# A minibinder on the helical face of a phage protein

The surface we are looking at is built mostly from helices. It offers tyrosine, leucine and alanine side chains for a partner to rest against, with polar groups among them and around the rim. It belongs to our target, a PD(D/E)XK endonuclease domain-containing protein from Kayfunavirus.

Here is the target sequence, which may be one domain of that protein: MDQRGKNAIDGKSQHFTGAASELYVSYRLTAKGHQVFLPAFTQSKADLVVDIDGTLTRVQVKTGTKLKNCNSIQVRLGGCGKPTYSPGDIDLLAVVYQDCLWLIPFTEEVRVKTSMCINLTSDKKYGQFKQE

And here is our starting minibinder, 94 residues long: SRPLTRQERGLLGIARRALRVLERMGAAERFPQLRELMRQAREIIRSIEEGEVVERLLEAFRDAAFRFPADPTIRLLAIVLYGAAPDAEELRVQ

The predicted pose of the binder on its target:
């Protein structure tokens, strides 16, 4: 309730909750022609699995939070100074902010981060992963 | 009517999950207009699966959904239902 009521009150339909972000990613991947599979149980940290040209890809969905006074979003990946994910947990990081989607390879460099930032206009490191 | 494509079936699955999200939040108990919107969405899903014409149902749903412009789950539900309907492209152009 609070999160949903807050979204309705704010009038900003582009700010997804976590559940809405997972559905949005599922929609975007389905619209690309891929099959999306949802885990039946919490056996994996991945939110969904997508079949991309015969390769099953474990996807974690994150909702970006707009940073104050700059044109960037922040994505939280871990807490308490420790990374959340073990090797092999995730293959692809899907970041959602408003209507924007980034599909970022979950490399070792990304896995060990506790957070990352993406510039909305032109990000040198992650801009190449932004989806049309 | 023709069989639904894999993509269309996927979009209907997403629509059903969006409805489950709204149900778990208890949204229909707090907003009676949302209960009706959810009923309309379920009718559209069933009609698409049965190969029935859904143009008027989609238009009514869209008009009702304007009452909830800030809710991203409702907005996504509308997008997905239009994408899954066999004649949705023609409706979008209008």
């Amino acid at each position: 309730m609070d999160q949903r009521g807050k979204n309705a009150i704010d009038g900003k339909s582009q700010h997804f909750t976590g559940a809405a972000s997972e559905l949005y990613v599922s929609y975007r991947l389905t619209a690309k022609g891929h099959q999306v599979f949802l885990p039946a149980f919490t056996q994996s940290k991945a939110d969904l699995v997508v079949d991309i040209d015969g390769t099953l890809t474990r996807v974690q969905v994150k909702t970006g939070t707009k940073l104050k006074n700059c044109n960037s979003i922040q994505v939280r990946l871990g807490g308490c100074g420790k990374p959340t994910y073990s090797p092999g947990d995730i293959d692809l990081l899907a970041v959602v902010y408003q209507d924007c989607l980034w599909l970022i390879p979950f490399t070792e460099e990304v896995r060990v981060k506790t957070s990352m930032c993406i510039n909305l206009t032109s990000d040198k490191k992650y801009g190449q992963f932004k989806q049309e | 009517s023709r069989p639904l494509t894999r993509q269309e079936r996927g979009l209907l699955g997403i629509a059903r999950r969006a409805l489950r999200v709204l149900e778990r939040m208890g949204a229909a108990e707090r907003f009676p207009q949302l209960r009706e919107l959810m009923r309309q969405a379920r009718e559209i899903i069933r009609s698409i699966e049965e190969g029935e014409v859904v143009e008027r149902l989609l238009e009514a749903f869209r008009d009702a959904a304007f009452r909830f412009p800030a809710d991203p789950t409702i907005r996504l539900l509308a997008i997905v239902l239009y994408g899954a309907a066999p004649d949705a492209e023609e409706l979008r152009v209008q």

All the structures and effects we discuss come from computation, and none from experiment.

At the outset, two binder helices meet the target. On helix 1, binder R6 lies against target Q35, while binder Q7, L11 and I14 cover target S26, Y27 and T30. Further along, binder R17 reaches target L23 and L38, and binder V21 meets target A19. On helix 4, binder P72, L76, I79 and V80 cover target A20, L23, Y24 and Y27, and binder R75 forms a salt bridge with target D99.

Each design is made from, and compared with, the best so far, which we call the reference. Substitutions are always in the binder.

## Helix 1 and the loop before helix 4

We begin with Q7->W and V21->T. The predicted affinity of this variant, set against the starting reference, comes out far behind. The glutamine and valine it replaces touch target T30 and A19 respectively, and the variant has no reliable bound arrangement. Tryptophan may be too bulky here, or threonine too polar, but we cannot separate the two.

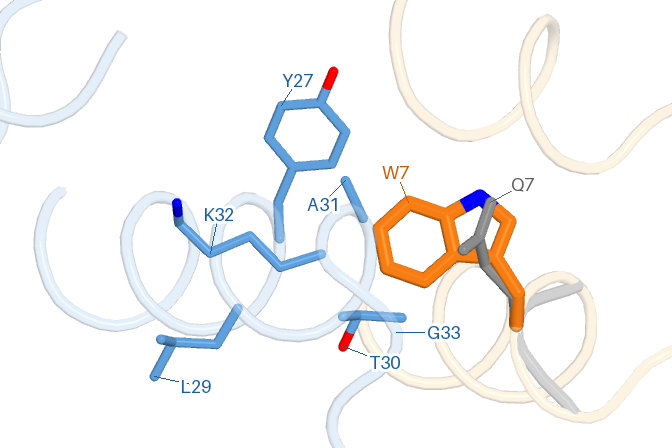
Q7->W, overlaid on the earlier pose near target T30 and A31, with the old side chain gray, the new one orange and target residues blue. These views use one predicted model apiece and draw its polar contacts as dashes; only those that persist from model to model count as bonds in the text.

Carrying L34->F in helix 2 and D71->K in the loop before helix 4, the binder is predicted to attach much less firmly. Neither original residue keeps a steady hold on the target, and the variant cannot be placed with confidence, so contacts offer no explanation. The charge reversal at 71 is one suspect, and a disturbed binder fold is another.

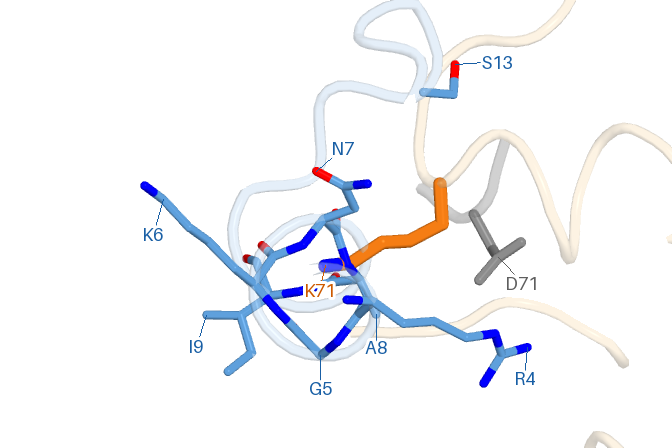
D71->K, overlaid on the earlier pose, with target R4, K6 and S13.

Next, I14->T with R17->Q is expected to weaken the complex greatly. In the reference, the isoleucine rests on target S26 and Y27, and the arginine stretches over target L23 and L38. No trustworthy pose emerges for the variant. Both replacements are smaller and polar, so they plausibly take nonpolar surface out of the middle of helix 1.

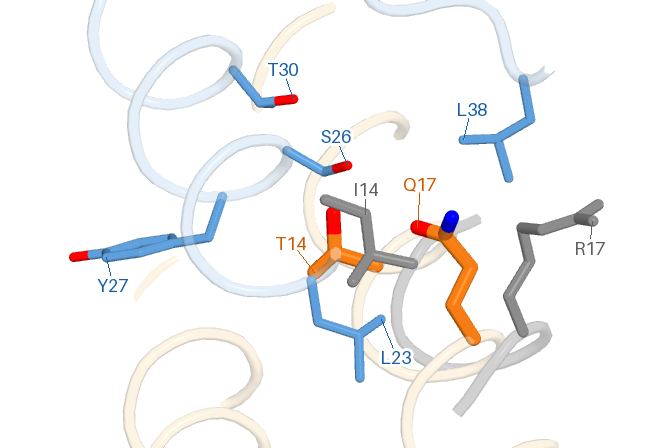
I14->T and R17->Q, with target L23, S26, Y27 and L38.

With the loop substitutions A27->F and A70->Q, computed affinity comes out about even with the reference. Binder position 27 has no lasting contact before or after. The new glutamine reaches target Q14 and the binder shifts, but that added contact brings no evident benefit. Neither substitution is kept.

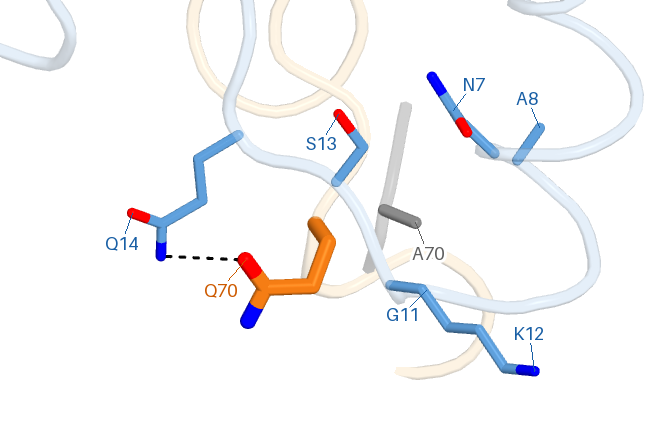
A70->Q, with target K12, S13 and Q14.

With R6->M and Q7->N at the start of helix 1, the modelled binder holds less firmly. Methionine still lies against target Q35, as the arginine does. But where glutamine rests on target T30, asparagine only grazes T30 and A31. Being one carbon shorter may cost it the necessary reach, although the loss of arginine's polar tip could matter too.

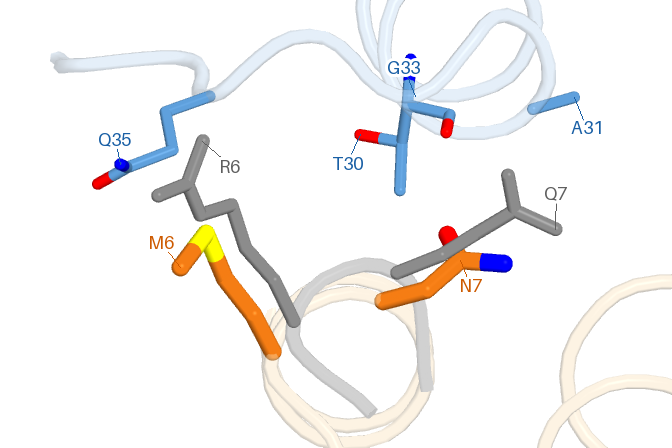
R6->M and Q7->N, with target T30, A31 and Q35.

## Helix 4 and its neighbours

Now take L22->K and R75->K, which are expected to leave the complex much weaker. Binder L22, on helix 1, has no regular target partner, while R75, on helix 4, pairs with target D99. The variant's placement is too uncertain to read. Lysine keeps the positive charge at 75, so the trouble might be its different geometry, or the new charge at 22.

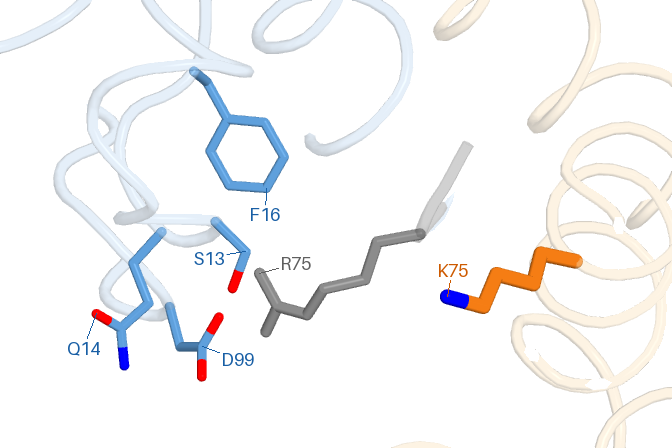
R75->K, overlaid on the earlier pose, with target Q14, F16 and D99.

The predicted affinity of the design with I14->H and A70->Y falls far behind the reference. The isoleucine that covers target S26 and Y27 becomes a polar ring, and a loop alanine without steady contacts becomes a large aromatic. Again we get no dependable pose. This fits a preference for an aliphatic side chain at 14, though the tyrosine may share the blame.

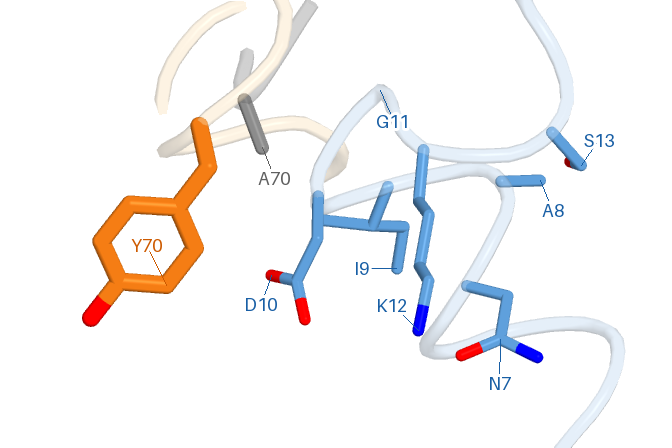
A70->Y, with the target stretch from N7 to S13.

Given I74->T and I79->W, both on helix 4, the binder is predicted to hold far less tightly. Position 74 has no steady target contact in either form. Binder I79 rests on target Y27, whereas the tryptophan meets target Y24 and D99 in a shifted pose. Perhaps the large ring displaces the helix, or threonine loosens the binder's own packing.

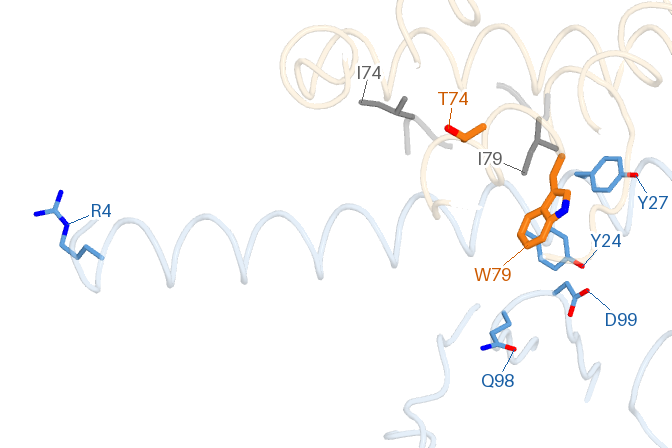
I79->W and I74->T, with target Y24, Y27 and D99.

The loop substitutions F31->Y and A70->D are expected to strengthen the complex. Binder F31 only brushes target R4, A70 has no steady contact, and neither replacement settles against the target. What changes is the pose. Binder I14 gains target T30, binder R24 meets target F16, and binder T73 forms a hydrogen bond to target T17. In exchange, binder P72 leaves target A20, and binder L76 leaves target L23 and Y27. The benefit seems indirect, and we cannot assign it to either substitution. Both go forward in the new reference.

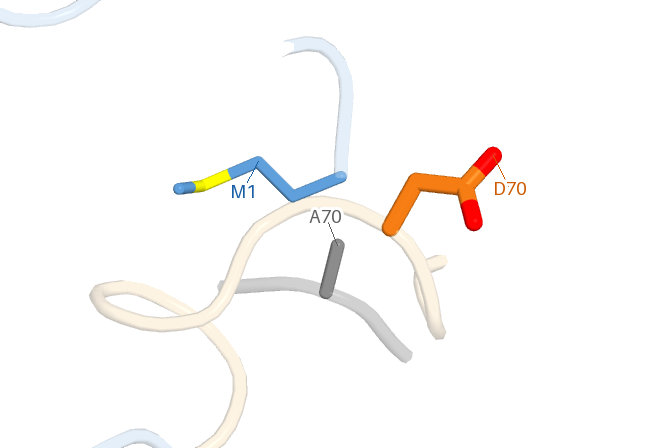
A70->D, with the old binder overlaid on the new pose and target M1 drawn.

Set against that reference, a design with A18->V and D71->R comes out far behind in computed affinity. On helix 1, valine turns a glancing touch on target L23 into a fuller one, while position 71 still has no steady partner. The binder moves again, bringing its Q7, L76 and I79 onto target A31, L23 and Y27 respectively, but giving up the newly gained contacts with target T30, F16 and T17. Both designs with a positive residue at 71 fare badly, which suggests that the aspartate matters, although each carries another substitution.

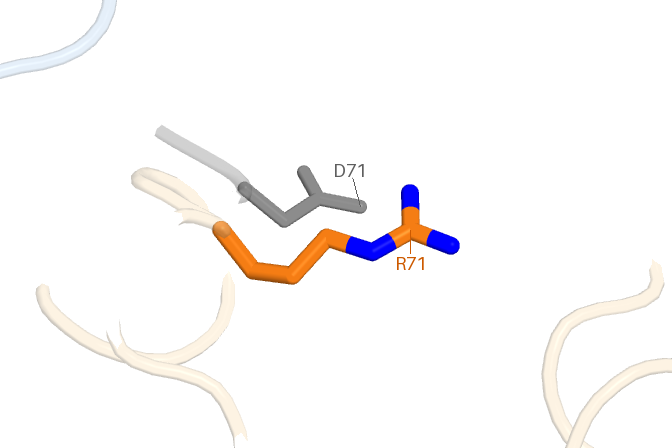
D71->R, with the old binder overlaid on the new pose and no target residue near enough to draw.

## Around target Y27, and the binder's periphery

Carrying L11->M and L77->M, the binder is predicted to attach less firmly. At 11, methionine keeps target Y27 and T30 and adds A31. At 77, it keeps target A20 and adds F16 and L23. Elsewhere, binder L22 replaces R24 against target F16, binder V80 trades target Y27 for L23, and binder I14 loses target L23. So touching more residues need not mean fitting better, perhaps because flexible methionine costs more to hold in place than leucine.

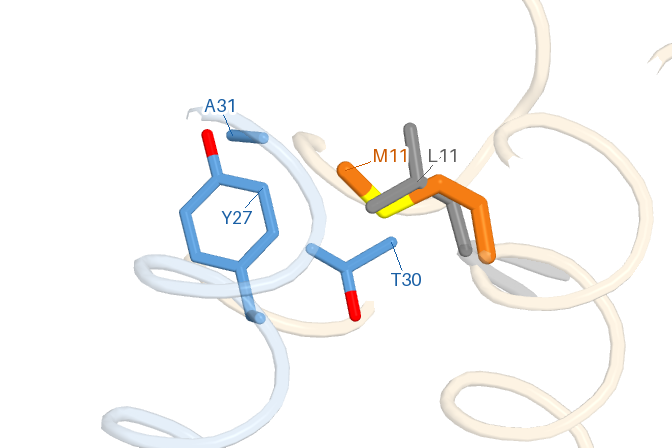
L11->M, with target Y27, T30 and A31.

Next come I14->V and A85->L, which together are expected to make the complex stronger. The isoleucine touches target L23, S26, Y27 and T30, and the smaller valine keeps only S26 and Y27. Meanwhile, binder L11 gains target A31. Loop position 85 has no steady target contact either way. Trimming position 14 may let helix 1 settle differently, or the leucine may help indirectly, but the contacts do not decide it. This design becomes the reference.

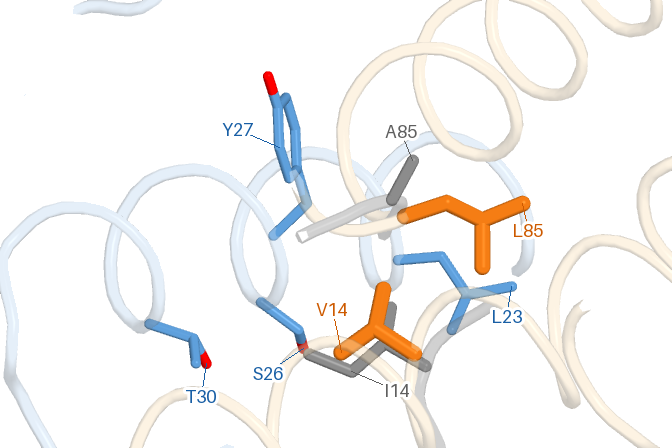
I14->V and A85->L, with target L23, S26, Y27 and T30.

For M38->L in helix 2 and E89->L in a loop, predicted affinity is about level with the reference. Neither position engages the target consistently, before or after. Target Y27 gains a hydrogen bond from binder D87 and loses its contact with binder V80, changes that may offset each other. The reference stays.

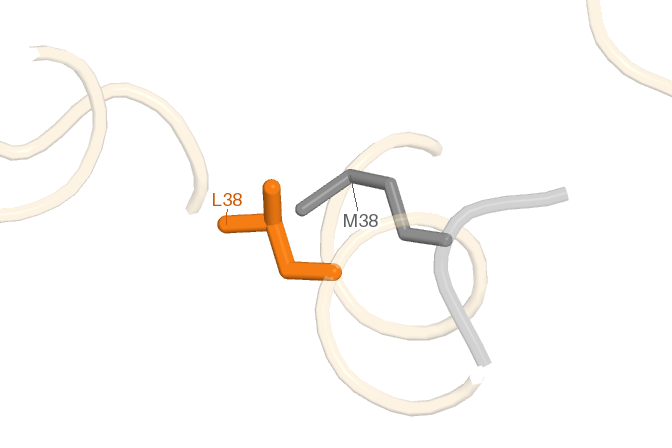
The binder's M38->L, with no target residue near enough to draw.

With V14->L and G83->A, the modelled binder attaches about as firmly as the reference. Leucine covers target S26 and Y27 as valine does, and alanine, on helix 4, makes fuller contact with target Y27 than glycine. However, binder R6 loses a hydrogen bond to target Q35, and binder L11 loses target A31. Position 14 seems to tolerate some variety among aliphatic residues. Neither substitution goes forward.

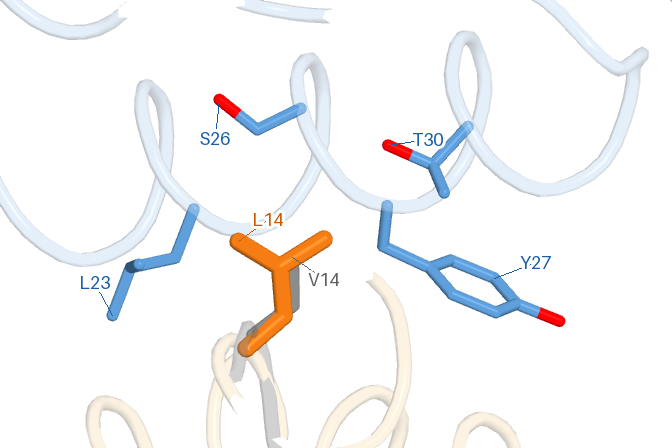
V14->L, with target L23, S26, Y27 and T30.

## The contact faces of helices 4 and 1

On helix 4, T73->Y with L76->Y is expected to weaken the complex sharply. The threonine touches target F16 and T17 and hydrogen-bonds to T17, whereas tyrosine merely rests on T17. At 76, tyrosine retains leucine's partners, target A20 and Y24, and extends to V96 and Q98. The lost hydrogen bond may be costly, or the large rings may keep the helix from sitting close.

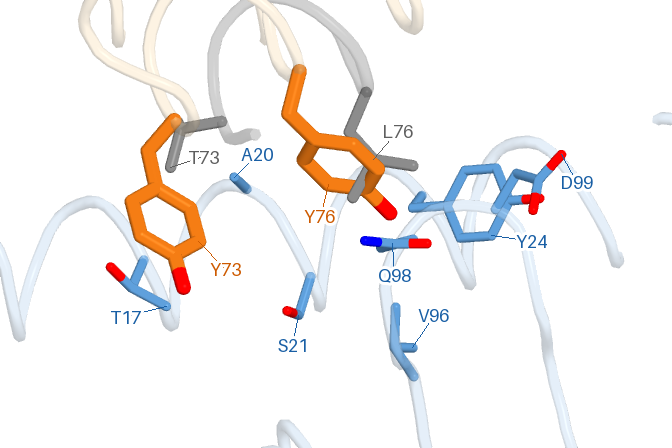
T73->Y and L76->Y, with target T17, A20, Y24, V96 and Q98.

The computed affinity of the design with V14->I and V80->G trails the reference by a wide margin. Isoleucine adds target T30 to S26 and Y27, while binder L11 loses target A31. Binder V80 sits against target Y24 and Y27, but glycine scarcely reaches Y27. There are gains elsewhere: binder D71 hydrogen-bonds to target S13, binder R75 pairs with target D99, and binder L76 touches target V96. These do not compensate. Since earlier references accommodate I14, glycine is the likelier cause, as it removes a side chain and tends to destabilize helices.

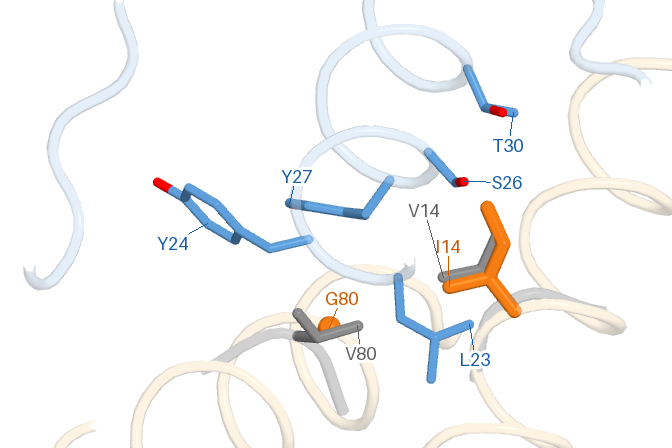
V14->I and V80->G, with target Y24, S26, Y27 and T30.

Carrying V14->K and R17->V, the binder is predicted to attach far less firmly. In the reference, V14 covers target S26 and Y27, and R17 lies on target L23. The variant has no credible pose to compare. Burying lysine's charge would probably be expensive, and valine at 17 may be too short to stand in for arginine. We keep neither.

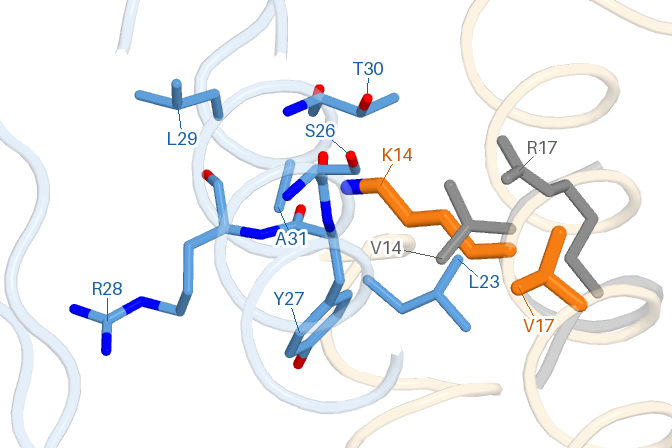
V14->K and R17->V, overlaid on the earlier pose, with target L23, S26 and Y27.

## The whole interface

The best design overall carries F31->Y, A70->D, I14->V and A85->L. Its predicted binding is far better than that of the start, and its interface is modelled with confidence.

Here is its sequence: SRPLTRQERGLLGVARRALRVLERMGAAERYPQLRELMRQAREIIRSIEEGEVVERLLEAFRDAAFRFPDDPTIRLLAIVLYGALPDAEELRVQ

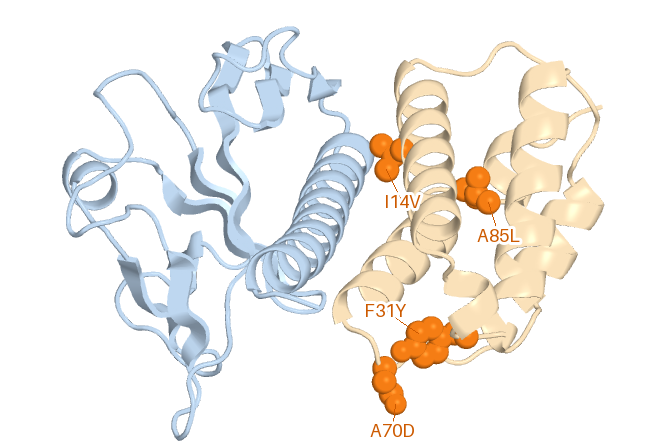
The final complex, with the target pale blue, the binder pale orange and the side chains that differ from the start as orange spheres.

So what does this target want? Substitutions come in pairs throughout, so preferences at single positions are inferences. The predictions favor two helices with moderately sized nonpolar side chains around target Y27. On helix 1, that means leucine at 11, against target Y27, T30 and A31, and an aliphatic residue such as valine at 14. Long polar side chains suit the rim, where binder R6 hydrogen-bonds to target Q35, and binder Q7 to the backbone of target T30 and A31. Further along, the long arm of binder R17 covers target L23, and nonpolar binder V21 and M25 cover target F16.

On helix 4, the predictions favor a small hydrogen-bonding residue, threonine, at 73 facing target T17. Leucines at 76 and 77 cover target A20, valine at 80 meets target Y24 and Y27, and alanine at 84 adds to the packing on Y27. In the binder's loops, Y31 with D70 is favored, as is keeping D71, even without steady target contacts.

The designs predicted to suffer most carry polar or charged residues at 14, shorter side chains at 17, a positive charge at 71, glycine at 80, or large aromatics at 7, 73, 76 or 79. On this surface, the predictions favor the fit of both helices together over extra contacts from any one side chain.